Binder substitutions against the endonuclease PdeM

The target was PdeM, a ligase-associated DNA damage response endonuclease from Xanthomonadales.

Target sequence: MLETLDIELAGEPVRLLADRAMYWPARRRLFIADLHLGKADTFRAAGIALPRGGTALDLSRISASVDATGATSVWVLGDMLHGRADLSSWRAAWEDFRKLHPRLSIAVVDGNHDRALQQARLDIERLGDAVHDGPFVLRHDPALDPRGHVLCGHLHPVLKLPGQPRTQAFWLQPGCTILPAFSAFTGGYLLRLGEGDSAVLCNGSALLAVGAH

Starting minibinder, 63 residues: MTPNENFQEDFRDVIEEHRREGRTVLELLLDYENRIYALFVKDGRPELWVELPDGSWRRVEPD

Folding the sequences together gives this model.
Amino acid sequence: MLETLDIELAGEPVRLLADRAMYWPARRRLFIADLHLGKADTFRAAGIALPRGGTALDLSRISASVDATGATSVWVLGDMLHGRADLSSWRAAWEDFRKLHPRLSIAVVDGNHDRALQQARLDIERLGDAVHDGPFVLRHDPALDPRGHVLCGHLHPVLKLPGQPRTQAFWLQPGCTILPAFSAFTGGYLLRLGEGDSAVLCNGSALLAVGAH
Amino acid sequence: MTPNENFQEDFRDVIEEHRREGRTVLELLLDYENRIYALFVKDGRPELWVELPDGSWRRVEPD
């Protein structure tokens, strides 16, 4: 099944999933970042034959993560929709996903104020720019916040180790953890580990922790 | 700098080589298997190219 790694952030147990998600057991909540629904559909409508991937696959990956963890909620840390993507091209996949998980609550932290999300009517909760919950502050873009340890996305962190391909990673900084992009066909911010930083590489099947030490 | 702009800096020489062949980069894309694709435009038409393990690039043929 999905490989996981248990860690603590600000003293709070969380579970990192190899398939680019974080599970918070105390809330039965799955976090993902930068979902970009509709991106592959937009490319294909423009005649670009992207290989394996797309909205339906990403939704099935959410389903698998929910099933593996028992999550009752999913919070998307920004960039839920790809720009002004035509919802008609993927709404059926969304509706099928919702039918599979009728009691799953879905929310988004809308740090970049995506206009299409306001109009999409996807049966989701919009939580505003930042949310304080327990030891965490949930945001789209990275920042520090005195109310707690920040969980965010936006940068699409990747790490390049010698002899290895660029791999998506959780970037663990003092006071701030940046999640990898959940979707495929994104860019990547090539991170460099600073003092006190660490990373957990994730490729869908395995996790590898790397420290600054 | 955006994540894609940062990503493109890592591939500056390859992007310039393609530009000399008439291709303008729009975006670099990382897939689920850590392969890197480049979306180019040449003569007003999109082209998708993939980085091979040896650092060379191959055009991805439409189905």
């Amino acid at each position: 099944m999905l490989e996981t790694l248990d860690i603590e952030l600000a003293g709070e147990p969380v579970r990192l999933l190899a398939d680019r998600a974080m599970y918070w057991p105390a809330r039965r909540r799955l976090f993902i970042a930068d979902l970009h629904l509709g991106k592959a559909d937009t490319f294909r409508a423009a005649g670009i034959a992207l290989p394996r991937g797309g909205t339906a696959l990403d939704l099935s990956r959410i389903s698998a993560s929910v099933d593996a963890t028992g999550a009752t909620s999913v919070w998307v840390l920004g960039d839920m929709l790809h720009g002004r993507a035509d919802l008609s091209s993927w709404r059926a996949a969304w509706e099928d996903f919702r039918k599979l998980h009728p009691r799953l609550s879905i929310a988004v932290v809308d740090g970049n104020h995506d206009r299409a999300l306001q109009q999409a009517r996807l049966d989701i909760e919009r939580l505003g720019d930042a949310v304080h919950d327990g030891p965490f502050v949930l945001r789209h873009d990275p920042a520090l916040d005195p109310r707690g340890h920040v969980l965010c996305g936006h940068l699409h962190p990747v790490l390049k180790l010698p002899g290895q391909p660029r791999t998506q990673a959780f970037w663990l900084q003092p006071g701030c953890t940046i999640l990898p992009a959940f979707s495929a066909f994104t860019g990547g911010y090539l991170l460099r580990l600073g003092e006190g930083d660490s990373a957990v590489l994730c490729n869908g099947s395995a996790l590898l922790a790397v420290g600054a030490h | 700098m955006t994540p894609n702009e940062n990503f493109q800096e890592d591939f500056r020489d390859v992007i310039e080589e393609h530009r000399r062949e008439g291709r303008t980069v729009l975006e670099l894309l990382l897939d689920y298997e850590n392969r890197i694709y480049a979306l180019f435009v040449k003569d007003g038409r999109p082209e998708l190219w993939v980085e091979l393990p040896d650092g060379s690039w191959r055009r991805v043929e439409p189905d």

All structures and binding effects described here were predicted by computation, and none was measured in a laboratory.

The first candidate, F7Q+L28Y+Y32M+N34T, was worth a look because it was predicted to impair binding severely. In the starting design, the binder's F7 lay against target R166, G187 and G188, while its Y32 rested on target G53, L57, R61 and A184 and hydrogen bonded to D58. The variant could not be placed reliably on the target. Losing both aromatic rings was a plausible cause, though no single substitution could be blamed. The starting design remained the parent.

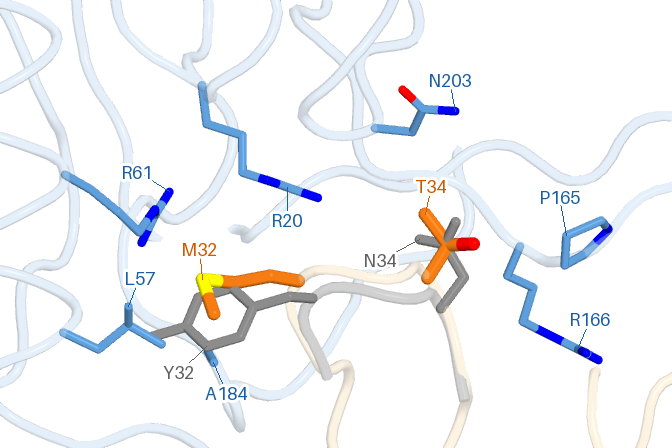
Y32M and N34T near target R20, L57, R61, P165 and R166, with old side chains gray, new ones orange and target residues blue. Here and below, any dashes link polar atoms that lie close in one sampled model; the text counts only contacts that most of the models share.

Introducing E27D gave no real shift in predicted binding. The shorter acid, on the binder's first strand, lost the salt bridge to target K39, while binder N34 picked up a hydrogen bond to the backbone of target Q168. Either the bridge contributed little or small adjustments made up for it. The substitution was not kept.

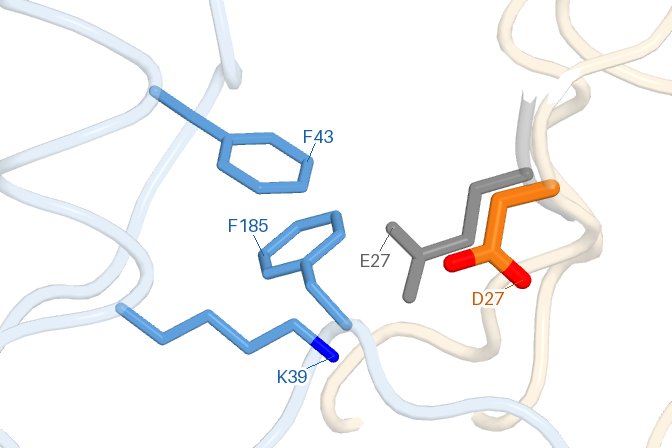
E27D beside target K39, F43 and F185.

Variant N6S, assessed against the target, showed a gain in predicted affinity. This position in the binder's helix kept its contact with target Y189 and added a hydrogen bond to the backbone of L190. Nearby, binder P3 gained contacts with target H156 and G187 and a backbone hydrogen bond to G188. The smaller side chain may have let the helix settle against this target loop. N6S became the parent.

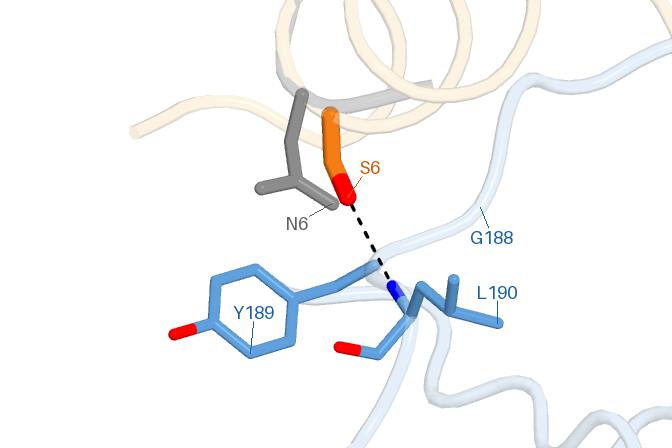
N6S beside target G188, Y189 and L190.

In the modelled complex, M1V+D10G+F11H+D31L bound far less favorably than the parent and was dropped. Glycine at helix position 10 gave up a salt bridge to target R166 and contact with L190, and may also have loosened the helix. Binder L30 lost its backbone hydrogen bond to target F185. A new hydrogen bond from H11 to target R166 and new packing of L31 against target P51 evidently did not compensate.

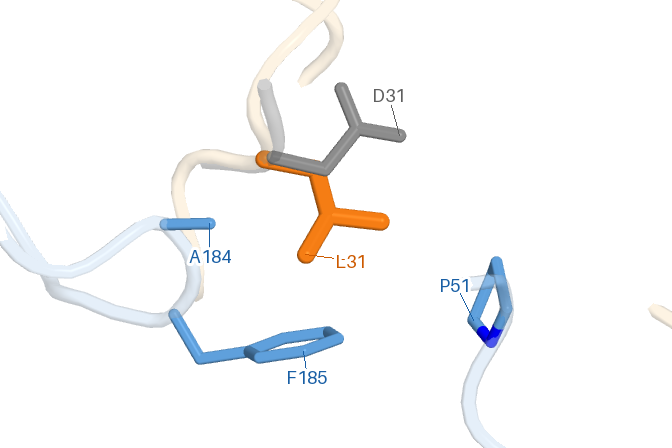
D31L beside target P51, A184 and F185.

D10W+L28N+Y32T+Y37L was of interest because it greatly impaired predicted binding. It removed the acid that paired with target R166, the tyrosine that bonded to target D58, and a second tyrosine that lay on target P51. No dependable bound structure emerged, so the damage could not be traced to particular new contacts. The parent stayed.

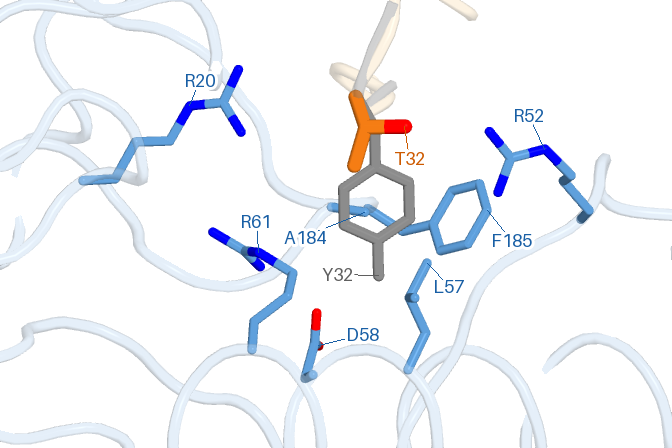
Y32T among target R20, L57, D58, R61 and A184.

Introducing P3A+S6D+Y32L+W49F brought a decline in predicted binding, and the set was discarded. Binder A3 and D6 preserved the hydrogen bonds to target G188 and L190, and position 49 had no lasting target contact before or after. The clearest change was in the binder's loop, where L32 still reached target R20, R61 and A184 but lost G53, L57 and D58. Leucine probably replaced only part of what the longer, hydroxyl-bearing tyrosine supplied.

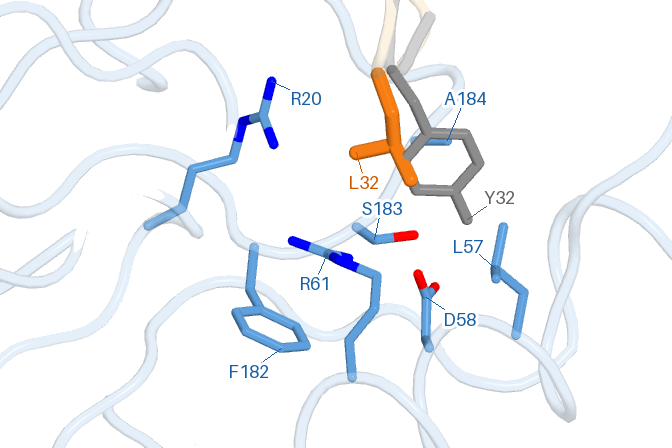
Y32L among target R20, L57, D58, R61 and A184.

Variant F11L+T24E+L29F+I36T registered a gain in computed affinity. On the first strand, F29 traded target F43 for L50 and T186 while staying on F185, a largely nonpolar patch suited to a ring. On the second strand, T36 turned a packing contact with target R166 into a hydrogen bond. Binder L11 still lay against that arginine, E24 made no stable contact, and F7 newly reached target R166 and L190. All four substitutions passed into the parent, their separate shares unresolved by this candidate.

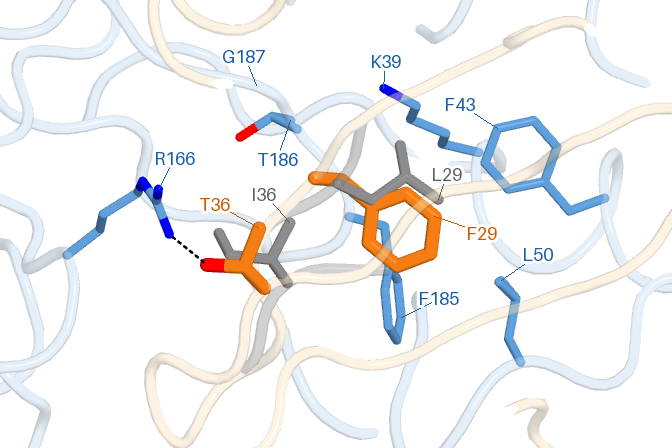
L29F and I36T with target F43, L50, R166, F185 and T186.

Modelled with the target, P3N+F7I+Y32S+Y37L bound far less favorably than the new parent. N3 lost the proline's contacts with target L155, H156 and G188, I7 covered less of the target than phenylalanine had, and binder S6 lost its bond to target L190. S32 exchanged the tyrosine's broad network for a hydrogen bond to the backbone of target R52. Helix and loop seemed to have lost their hold together, and nothing was retained.

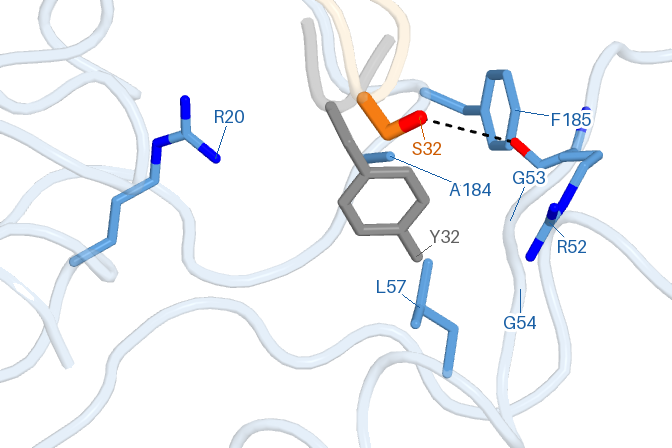
Y32S near target R20, R52, G53, G54 and L57.

F7L+Q8A+F29M+G55K deserved a look because it hardly moved predicted binding. L7 kept only target G187 and G188, M29 lay on target F43 and F185, and positions 8 and 55 stayed out of the interface. Binder D10 gained a salt bridge to target K160. Nonaromatic hydrophobic residues appeared tolerable at 7 and 29, although gains and losses could have cancelled. The parent was unchanged.

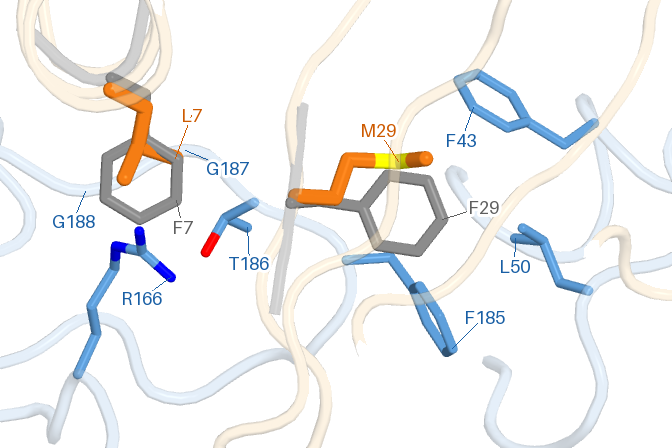
F7L and F29M with target F43, L50, F185, G187 and G188.

Introducing S6N+L28A+Y32T+L48G produced a steep decline in predicted binding. N6 kept the bond to target L190 here, so that bond did not require serine. T32 held on to target R20, R61 and A184 but lost the rest of the tyrosine's contacts, including hydrogen bonds to target G54 and D58. The two leucines had only grazed the target, though trimming them may have weakened the binder's own sheet. The candidate was set aside.

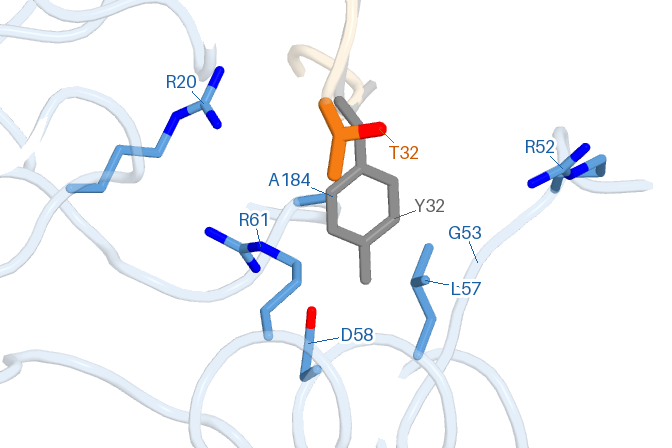
Y32T near target R20, G53, L57, D58, R61 and A184.

Variant L11F, assessed against the target, showed a loss in predicted affinity. Both side chains touched target R166, but with phenylalanine restored, binder F7, E27 and L30 lost contact with target L190, F43 and R166, respectively. The bulkier ring may have disturbed the surrounding fit, even though P3 regained its backbone bond to target G188. Leucine stayed, and this lone reversal suggested that F11L had contributed to the earlier gain.

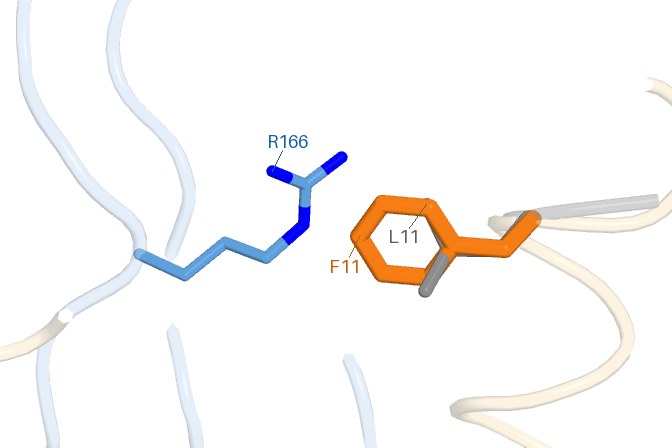
L11F beside target R166.

In the computed complex, R59K bound about as favorably as the parent. Neither residue at this position on the fourth strand made lasting contact with the target, and the positive charge was conserved, which fitted the neutral result. Arginine was retained.

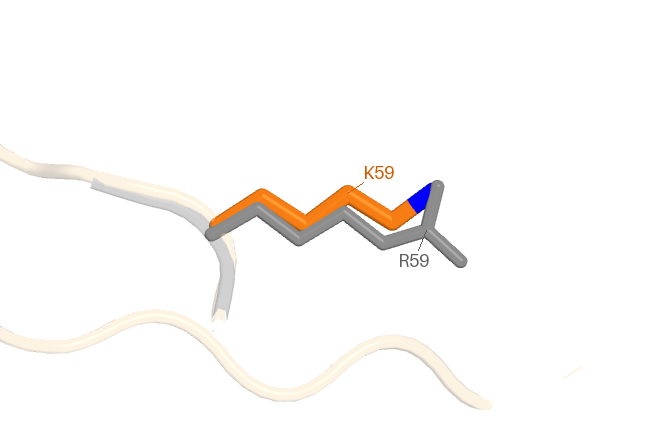
R59K, with no target residue close enough to be drawn.

S6D+D10R+L11I+N34G was worth noting because it sharply impaired predicted binding. D6 kept the serine's contacts, but R10 lost the salt bridge to target R166 and put a positive charge near target R192, while I11 only brushed R166. G34 gave up hydrogen bonds to target Q168 and the backbone of R166. Charge repulsion and a weaker hold around R166 were both likely contributors. None of these was carried forward.

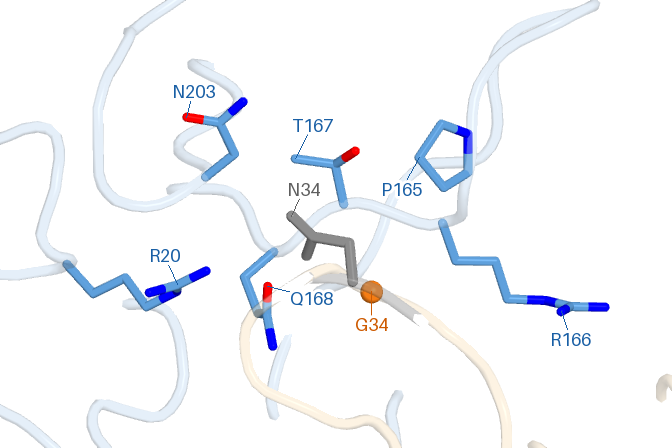
N34G near target P165, R166, T167 and Q168.

Introducing E27P+L30E+E33N+L48H led to a large decline in predicted binding, with no trustworthy bound arrangement. In the parent, L30 lay against target V158 and R166 and paired its backbone with F185 and T186. A charge in that packed position, or a proline earlier in the same strand, could have disrupted the pairing. Binder positions 33 and 48 had offered little direct contact to lose. The parent stood.

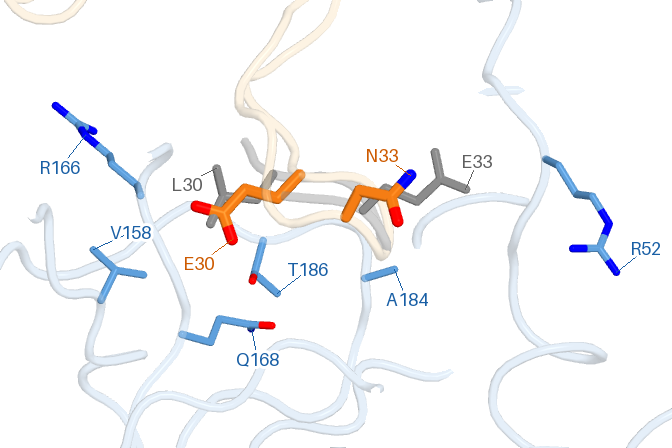
L30E and E33N with target R52, V158, R166, Q168 and T186.

Variant L28V came out with essentially no change in computed affinity. Valine suits a strand, but like leucine it only skimmed target T186 and G187. Small contact gains at binder P3 came with small losses at binder E27 and N34. This candidate did not replace the parent.

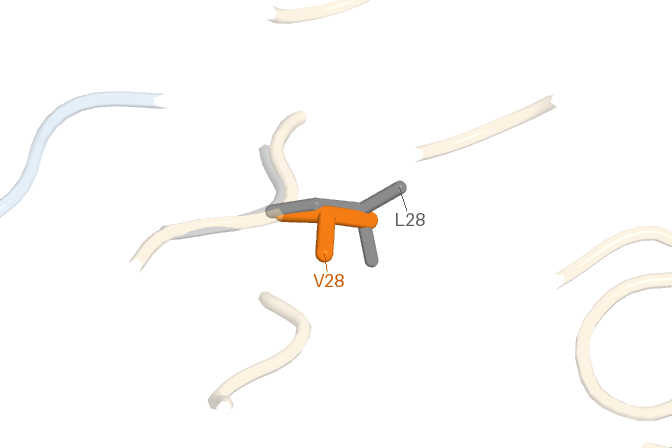
L28V, with no target residue near enough to appear.

In the modelled complex, N4Q+F7M+L28V+P46H bound more favorably than the parent, and all four substitutions were kept. Q4 came lightly against target G187, M7 retained target G187 and L190 from the ring's wider set of contacts, and binder P3 recovered its backbone bond to target G188. V28 remained marginal, and H46 lay on target I48 as proline had. L28V alone had restored the same bond without a gain, so the other substitutions probably mattered, but the contacts did not explain how.

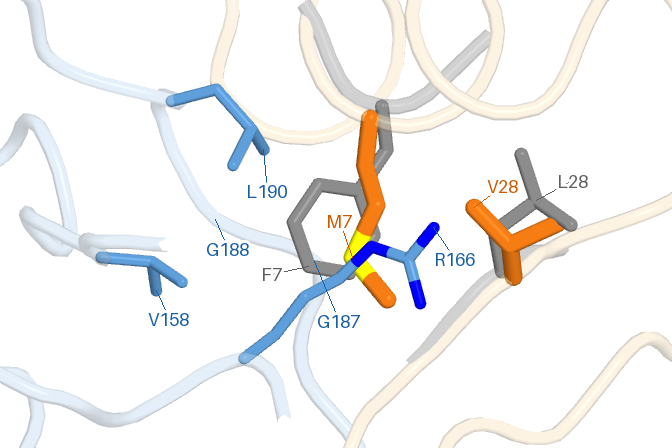
F7M and L28V with target V158, R166, G187, G188 and L190.

That last candidate was the best overall. It carried N4Q+N6S+F7M+F11L+T24E+L28V+L29F+I36T+P46H, had a confidently modelled interface, and was predicted to bind far better than the starting design.

Final sequence: MTPQESMQEDLRDVIEEHRREGREVLEVFLDYENRTYALFVKDGRHELWVELPDGSWRRVEPD

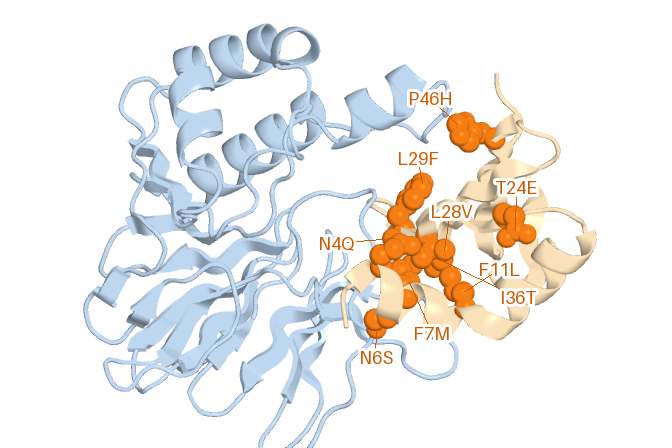
The whole final complex, with the target pale blue, the binder pale orange and side chains that differ from the start as orange spheres.

Taken together, the predictions favored a binder that held the target's A184 to L190 loop with both a helix and a strand. In the helix, that meant P3 against target L155, H156 and G188, serine at 6 bonding to the backbone of target L190, and a hydrophobic residue such as methionine or phenylalanine at 7. In the strand, it meant a sizeable nonpolar side chain at 29 against target F185, and leucine at 30 with its backbone paired to target F185 and T186. Around target R166, the favored design placed acids at 10 and 51, leucine at 11, and hydrogen bonding residues at 34 and 36. In the binder's loop, it kept tyrosine at 32, reaching target D58 and its neighbors.

The predictions disfavored phenylalanine in place of L11 and every candidate that replaced binder Y32, D10 or N34, as well as the one that put proline at 27 and an acid at 30. Only the preferences at 6 and 11 were isolated by single substitutions, so the others remained inferences from combined changes. Conservative substitutions at binder positions 27, 28 and 59 made little predicted difference on their own.